# Reading the interface between a minibinder and a bacterial cupin

The target is a bacterial cupin domain protein. Its binding site consists largely of β-strands rich in aromatic side chains, bordered by loops and charged residues.

Target sequence: MSKHKTMTDRQQIAADWAARGFSCELWTDPPGQRWEGFTHATDEVVIVLEGEMEFEVEGQVHHPQPGEELFIPAGASHSARNIGGQTARWLYGYGAGHEE

Starting binder, 93 residues: QSFKEIVQKYIKRFKLVSENNKSDEYYDLKLEFIKELSGFSSEDTLYELYEELKSDSFESLSDEAQFLMYQAIQKFLNKFGFEDFSEFLDFIQ

Binder helix 5 lies across the strands, with helix 2 on one side and a loop leading into helix 6 on the other. Each design makes substitutions in the parent sequence, meaning the best binder so far, and replaces it only by outperforming it. All structures and outcomes here are computed, and none is confirmed by experiment.

## Helix 5 and the aromatic strands

Q: How do p.Glu64Ile and p.Gln71Arg alter predicted recognition of the target?

A: Recognition worsens sharply. In the parent sequence, Glu64 rests on target Phe38 and hydrogen-bonds to the Thr39 backbone, while Gln71 bonds to target Tyr92 and Tyr94. The variant has no reliable placement, perhaps because isoleucine's side chain cannot hydrogen-bond and arginine needs more room.

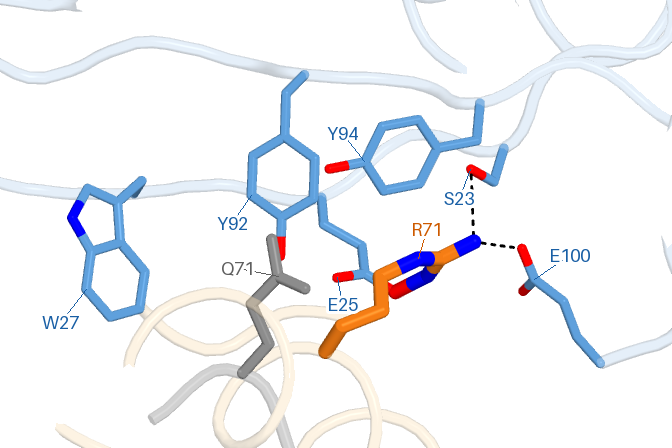
Binder p.Gln71Arg, with the old side chain gray, the new one orange, and target residues including Tyr92 and Tyr94 blue. In every panel, a dashed line is a polar contact in that particular model; the text counts only contacts that most of the models share.

Q: In which direction do p.Tyr27Leu, p.Phe67Tyr and p.Asp84Glu push predicted binding?

A: Downward. Binder Phe67 sits among target Trp27, Trp35, Phe38 and Trp90, and tyrosine loses Trp90. Binder Leu27 trades target His40 and His98 for Thr42, while Glu84 keeps the salt bridge to target Arg89 but drops the Thr28 hydrogen bond. Any of these could contribute.

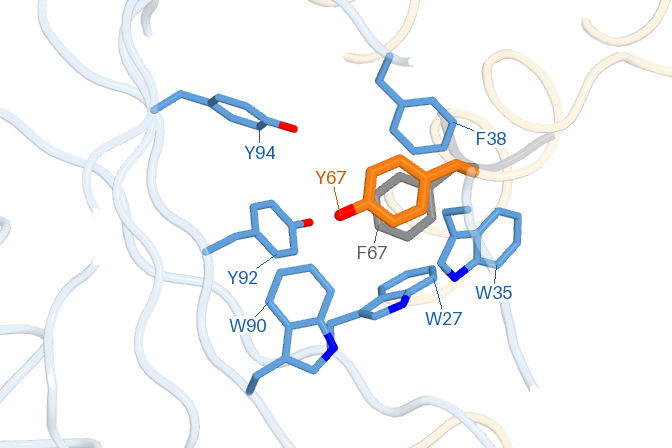
Binder p.Phe67Tyr among target Trp27, Trp35, Phe38 and Trp90.

Q: What is the expected binding outcome of p.Glu64Asn and p.Gln71Ile?

A: Probably much diminished binding, with no dependable pose. Asparagine may be too short to reach the target's Thr39 backbone, and isoleucine has no amide to offer the hydroxyls of target Tyr92 and Tyr94.

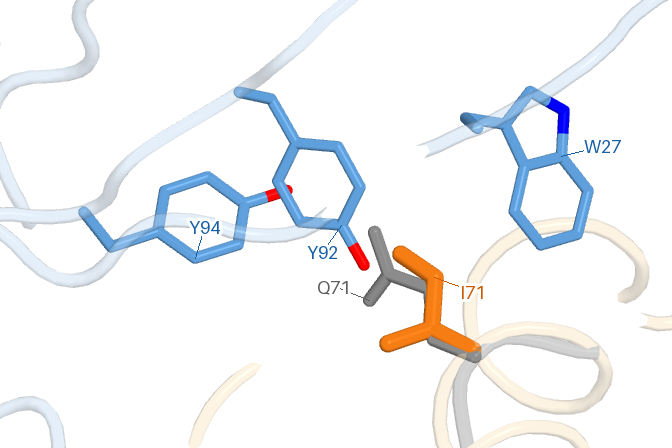
Binder p.Gln71Ile beside target Trp27, Tyr92 and Tyr94.

Q: Would a variant with p.Gln66Leu and p.Phe67Tyr be predicted to bind less well than the parent sequence?

A: Yes, far less well. Binder Leu66 gains packing on target Trp35 and Tyr67 keeps phenylalanine's aromatic partners, though binder Ser86 leaves target Thr28. These contacts hardly explain the drop. One possibility is the cost of burying tyrosine's hydroxyl.

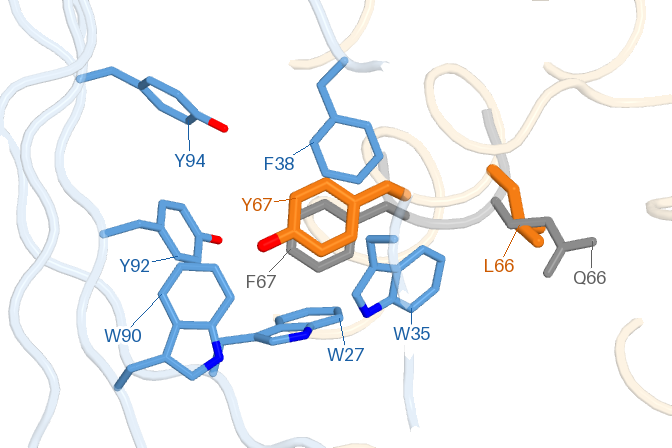
Binder p.Phe67Tyr and p.Gln66Leu near target Trp27, Trp35 and Trp90.

Q: How do p.Asp63Phe, p.Phe67Val and p.Glu83Val change modelled recognition?

A: It deteriorates greatly, and no convincing complex forms. The new side chains cannot reproduce binder Asp63's hydrogen bond to the target's Glu36 backbone, binder Phe67's ring packing, or binder Glu83's salt bridges to target Arg10 and Arg89. Their separate costs are unknown.

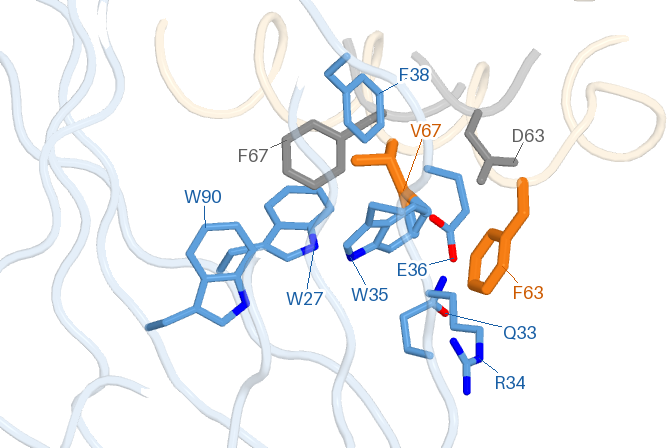
Binder p.Phe67Val and p.Asp63Phe with target Trp27, Trp35, Glu36 and Phe38.

## Helix 5 and its flanking contacts

Q: Which way do p.Glu64Gln and p.Ser86Met move predicted binding?

A: Upward, and this design becomes the parent sequence. Binder Gln64 preserves glutamate's contacts without the charge. Where serine touches only target Thr28, the long, flexible Met86 also reaches Asp29, Pro30 and Thr87. That broader packing plausibly helps, though neither substitution is tested alone.

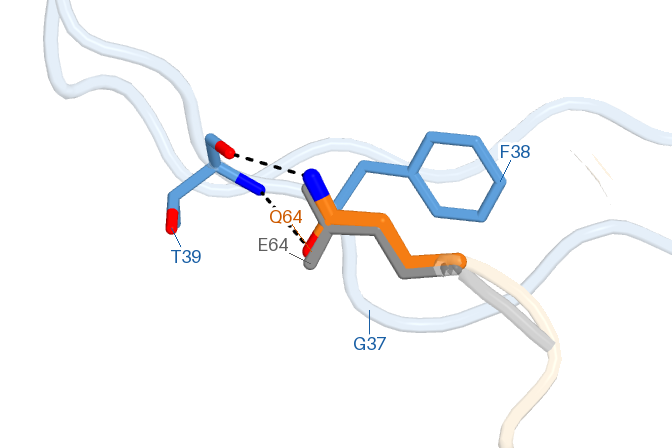
Binder p.Glu64Gln beside target Gly37, Phe38 and Thr39.

Q: What should we expect from p.Gln64Glu and p.Tyr70Gln?

A: Probably unchanged binding, so the parent sequence stays. Binder Glu64 still meets target Phe38 but lacks the Thr39 hydrogen bond, and binder Gln70 keeps target Trp27 while releasing Trp35. A ring at position 70 appears dispensable.

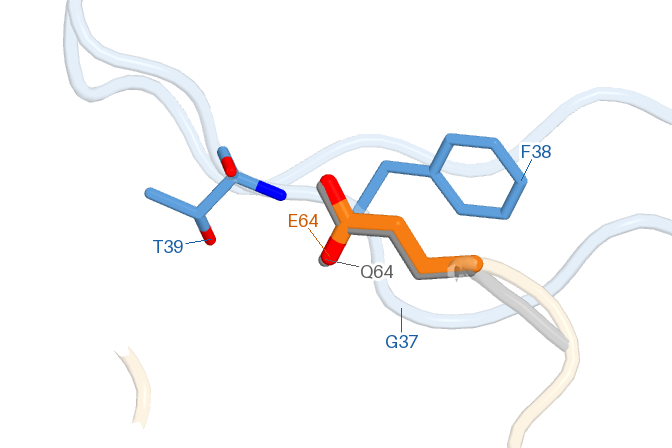
Binder p.Gln64Glu against target Phe38 and Thr39.

Q: Would p.Phe67Glu, p.Lys75Ser and p.Asp84Glu weaken predicted binding?

A: Yes, severely, leaving the binder's position uncertain. Glutamate at 67 would bury a charge among the target's aromatic rings, and serine cannot replace binder Lys75's salt bridge to target Glu25. Lengthening binder Asp84 may also disturb its bond to target Thr28.

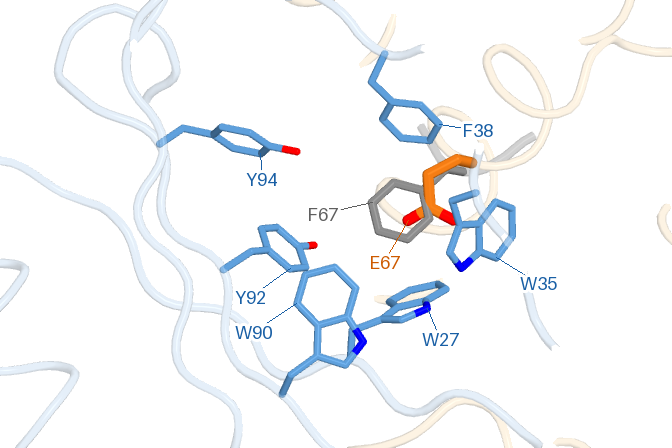
Binder p.Phe67Glu, overlaid on the parent pose, among target Trp27, Trp35, Phe38 and Trp90.

Q: How do p.Tyr27Met, p.Lys30Ala and p.Phe67Leu affect computed recognition?

A: It becomes much poorer. Binder Met27 keeps only the packing on target Tyr94, Ala30 forfeits a salt bridge to target Glu100, and Leu67 misses target Trp90. Hydrophobicity alone may be insufficient at 67, although the helix 2 losses cloud that reading.

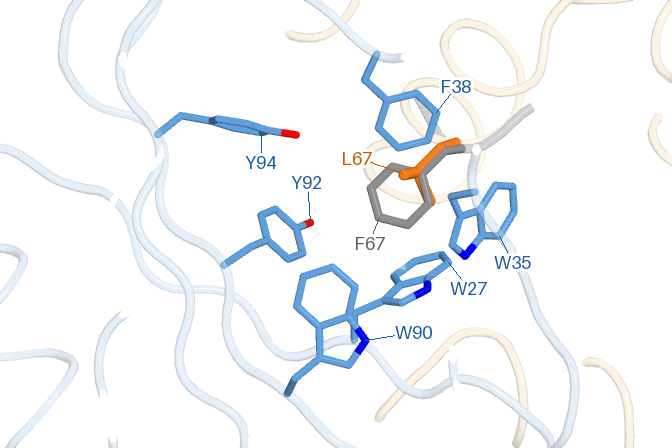
Binder p.Phe67Leu facing target Trp27, Trp35, Phe38 and Trp90.

Q: In which direction do p.Gln66Met and p.Asp84Ile shift modelled binding?

A: Downward. Binder position 66 contributes little contact before or after. Ile84 lies against target Leu26 and Thr28 but gives up aspartate's Thr28 hydrogen bond and Arg89 salt bridge, and binder Glu83 loses Arg89 too. Nonpolar packing seems a poor exchange for this polar network.

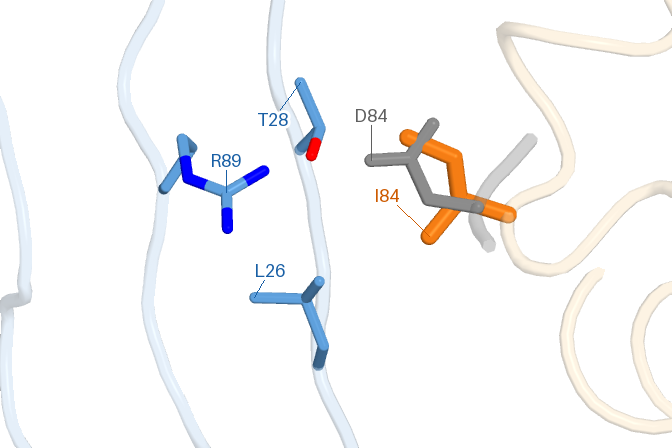
Binder p.Asp84Ile beside target Leu26, Thr28 and Arg89.

Q: What binding outcome is expected from p.Asp63Lys and p.Gln66Arg?

A: Probably far weaker binding, and no pose can be trusted. Lysine cannot accept a hydrogen bond as binder Asp63 does from the target's Glu36 backbone. Added positive charge near target Arg34 may also be repulsive.

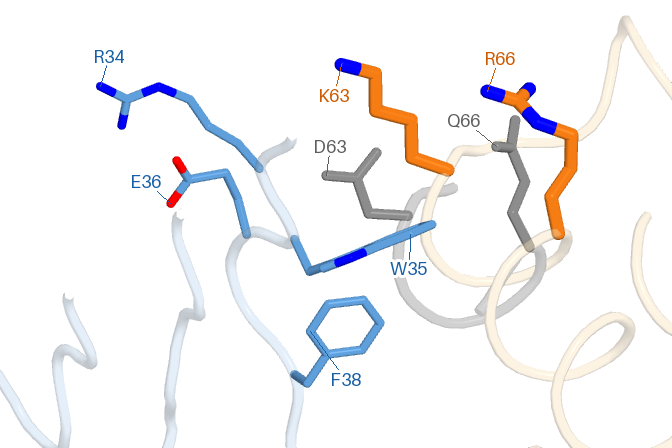
Binder p.Asp63Lys and p.Gln66Arg near target Arg34, Trp35 and Glu36.

Q: Would the variant carrying p.Tyr27Leu and p.Tyr70Gln be expected to bind less well?

A: No, it is predicted to bind better and becomes the parent sequence. Binder Leu27 gains target Thr42 and keeps packing on Tyr94 and His98, but loses His40 and the Tyr94 hydrogen bond. Binder Gln70 again retains only target Trp27, so the contacts do not readily explain the gain. Leu27's earlier setback may have come from its companion substitutions.

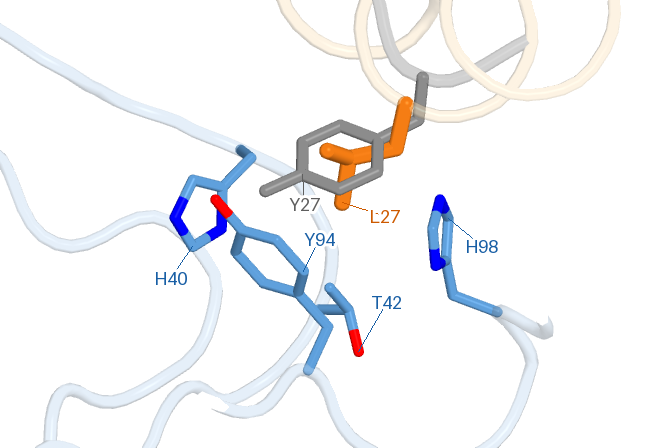
Binder p.Tyr27Leu among target His40, Thr42, Tyr94 and His98.

Q: How do p.Asp63Gln, p.Leu68His and p.Asn78Gln alter predicted recognition?

A: Recognition improves, and all three enter the parent sequence. Binder Gln63 keeps target Trp35 and Glu36, adding Phe38 packing and a hydrogen bond to the Arg34 backbone. Glutamine reaches farther than aspartate and can donate as well as accept. Binder His68 and Gln78 merely graze target Tyr94 and Glu25, respectively, making Gln63 a plausible but unproven cause.

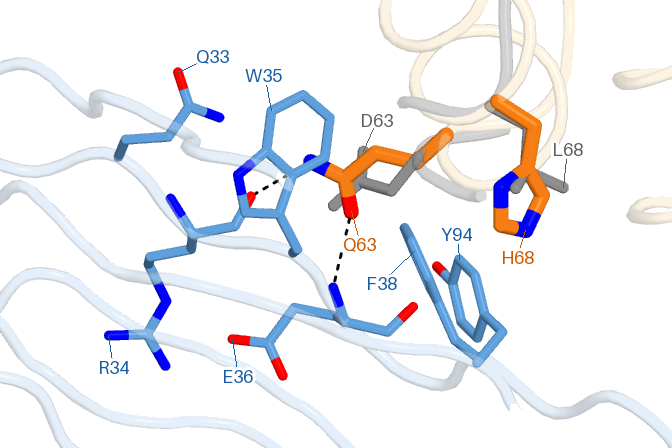
Binder p.Asp63Gln and p.Leu68His with target Arg34, Glu36, Phe38 and Tyr94.

Q: Where do p.Gln64Glu and p.Phe67Gln send computed binding?

A: Steeply downward. Binder Glu64 maintains the existing contacts, but Gln67 loses target Trp90 and binder Gln71 loses its bond to target Tyr94. Since an earlier design tolerates p.Gln64Glu, suspicion falls on placing a polar amide in the aromatic cluster.

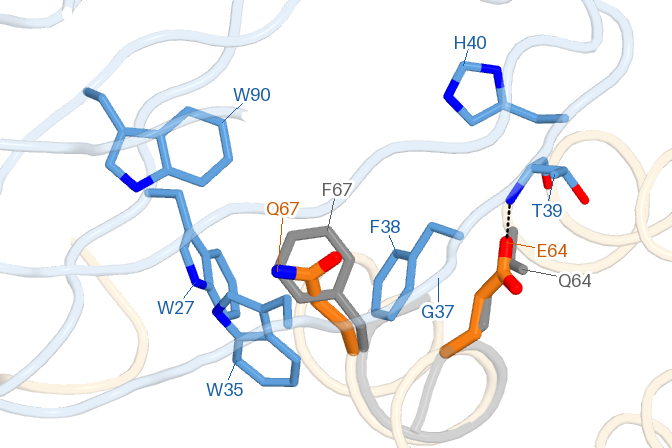
Binder p.Phe67Gln and p.Gln64Glu near target Trp35, Phe38, Thr39 and Trp90.

## Helix 2 and the target's loops

Q: What is the expected outcome of p.Leu27Asn, p.Asp28Phe and p.Gln70Ala?

A: Probably greatly reduced binding. Binder Asn27 hydrogen-bonds to target Thr42 but surrenders the packing that leucine now makes on His40, Thr42, Tyr94 and His98. Binder Phe28 finds no lasting partner, Ala70 still touches target Trp27, and Lys30 lets go of target Glu100. A loosened helix 2 could account for the decline.

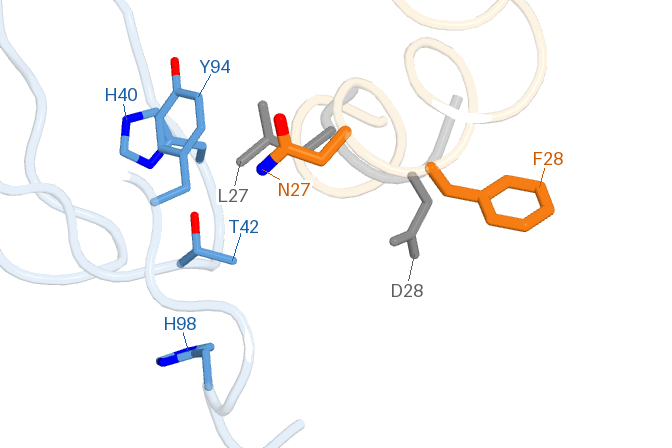
Binder p.Leu27Asn and p.Asp28Phe beside target His40, Thr42, Tyr94 and His98.

Q: Would p.Lys30His and p.Leu31Thr give weaker modelled binding than the parent sequence?

A: Yes, weaker. Binder Lys30 pairs with target Glu100, and binder Leu31 rests against target His98 and Glu100. Neither replacement holds a stable contact, suggesting that this end of the target rewards reach and positive charge.

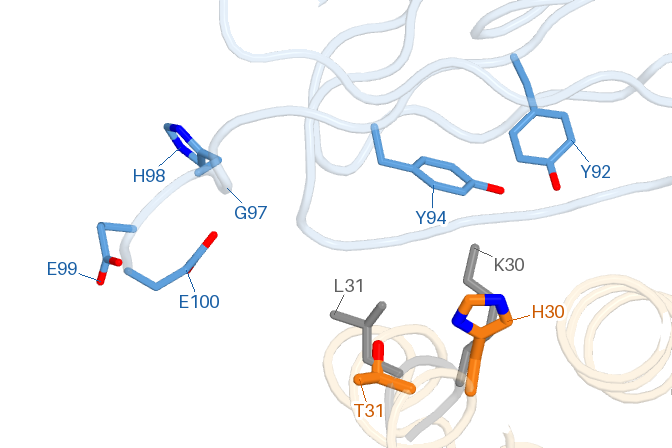
Binder p.Leu31Thr and p.Lys30His near target His98, Glu99 and Glu100.

Q: What do p.Ser23Thr, p.Tyr26Phe and p.Gln71His do to predicted recognition?

A: It worsens markedly, despite new hydrogen bonds from binder Thr23 to target Thr39 and from binder His71 to target Glu25 and Tyr92. Position 71 loses its bond to target Tyr94, binder Phe26 makes no sustained contact, and binder Leu27, Lys30 and Leu31 each shed some packing. The new bonds may come at the expense of overall fit.

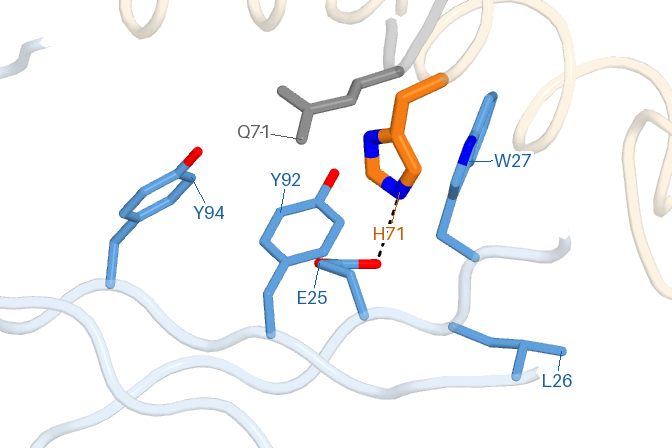
Binder p.Gln71His among target Glu25, Trp27, Tyr92 and Tyr94.

## Around the target's Trp27

Q: In which direction do p.Phe67Ile and p.Gln70Phe push predicted binding?

A: Far downward. Binder Phe70 gains target Trp35, but Ile67 misses target Trp90, and binder Phe85 comes away from target Trp27. A ring at 70 apparently cannot make up for removing the one at 67.

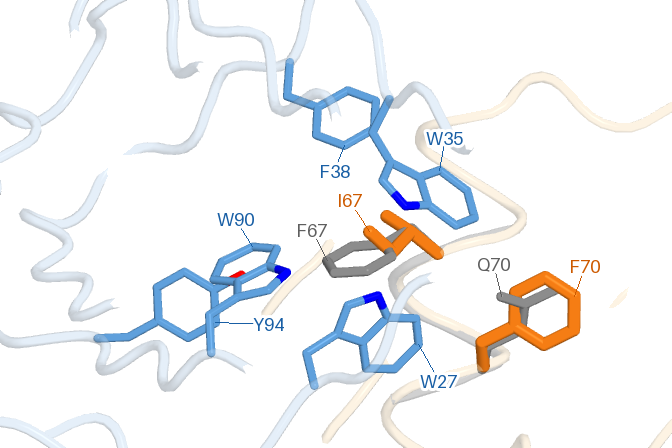
Binder p.Phe67Ile and p.Gln70Phe against target Trp27, Trp35 and Trp90.

Q: What outcome do we expect from p.Lys30Arg, p.Phe67Leu and p.Phe85Gly?

A: Probably much poorer binding, without a credible docked arrangement. Arginine preserves the charge that pairs with target Glu100, but the other substitutions remove rings that lean on target Trp27. Glycine may also destabilise helix 6.

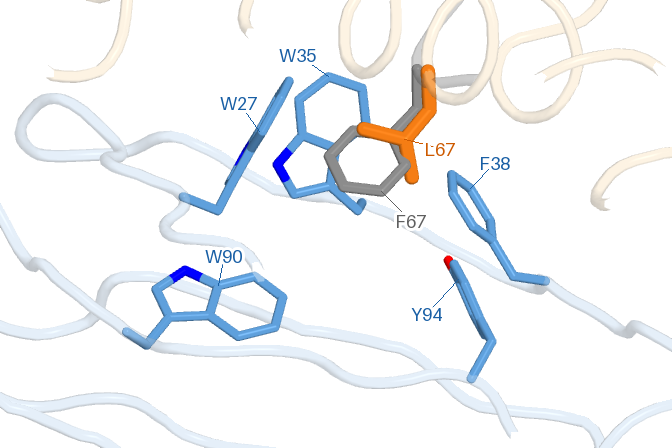
Binder p.Phe67Leu with target Trp27, Trp35, Phe38 and Trp90.

## The whole interface

The best design carries p.Tyr27Leu, p.Asp63Gln, p.Glu64Gln, p.Leu68His, p.Tyr70Gln, p.Asn78Gln and p.Ser86Met. Its predicted binding is far better than the starting binder's, and its interface is modelled with confidence.

Its sequence: QSFKEIVQKYIKRFKLVSENNKSDEYLDLKLEFIKELSGFSSEDTLYELYEELKSDSFESLSQQAQFHMQQAIQKFLQKFGFEDFMEFLDFIQ

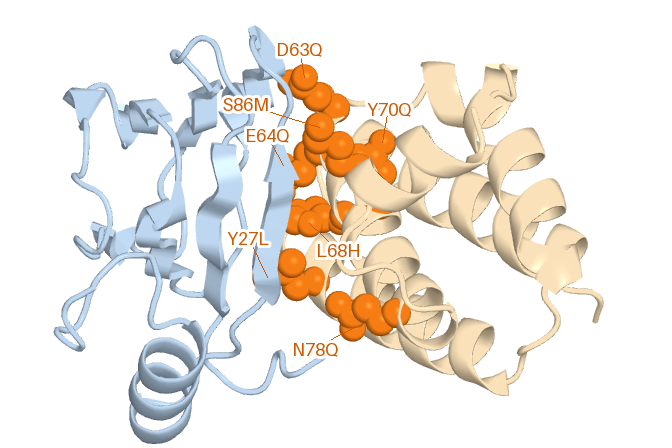
The final complex, with the target pale blue, the binder pale orange, and side chains that differ from the start as orange spheres.

The predictions favor phenylalanine at binder position 67, set among target Trp27, Trp35, Phe38 and Trp90, and glutamine at 71, beside target Tyr92 and Tyr94. Every design replacing either fares worse, though always with other substitutions present. Nearby, they favor glutamines at binder positions 63 and 64 to hydrogen-bond with the target backbone, although glutamate can serve at 64. Position 70 needs no ring.

On helix 2, the favored combination has leucines at 27 and 31 for packing and Lys30 opposite target Glu100. Elsewhere it keeps binder Lys75 opposite target Glu25, acidic residues at binder positions 83 and 84 near target Arg10, Thr28 and Arg89, and binder Met86 reaching target Pro30 and Thr87.

The predictions discourage polar or aliphatic replacements for the central phenylalanine, positive charge at 63 and 66 together, and stripping charged partners from the rim. They also caution against giving up established packing for a new hydrogen bond.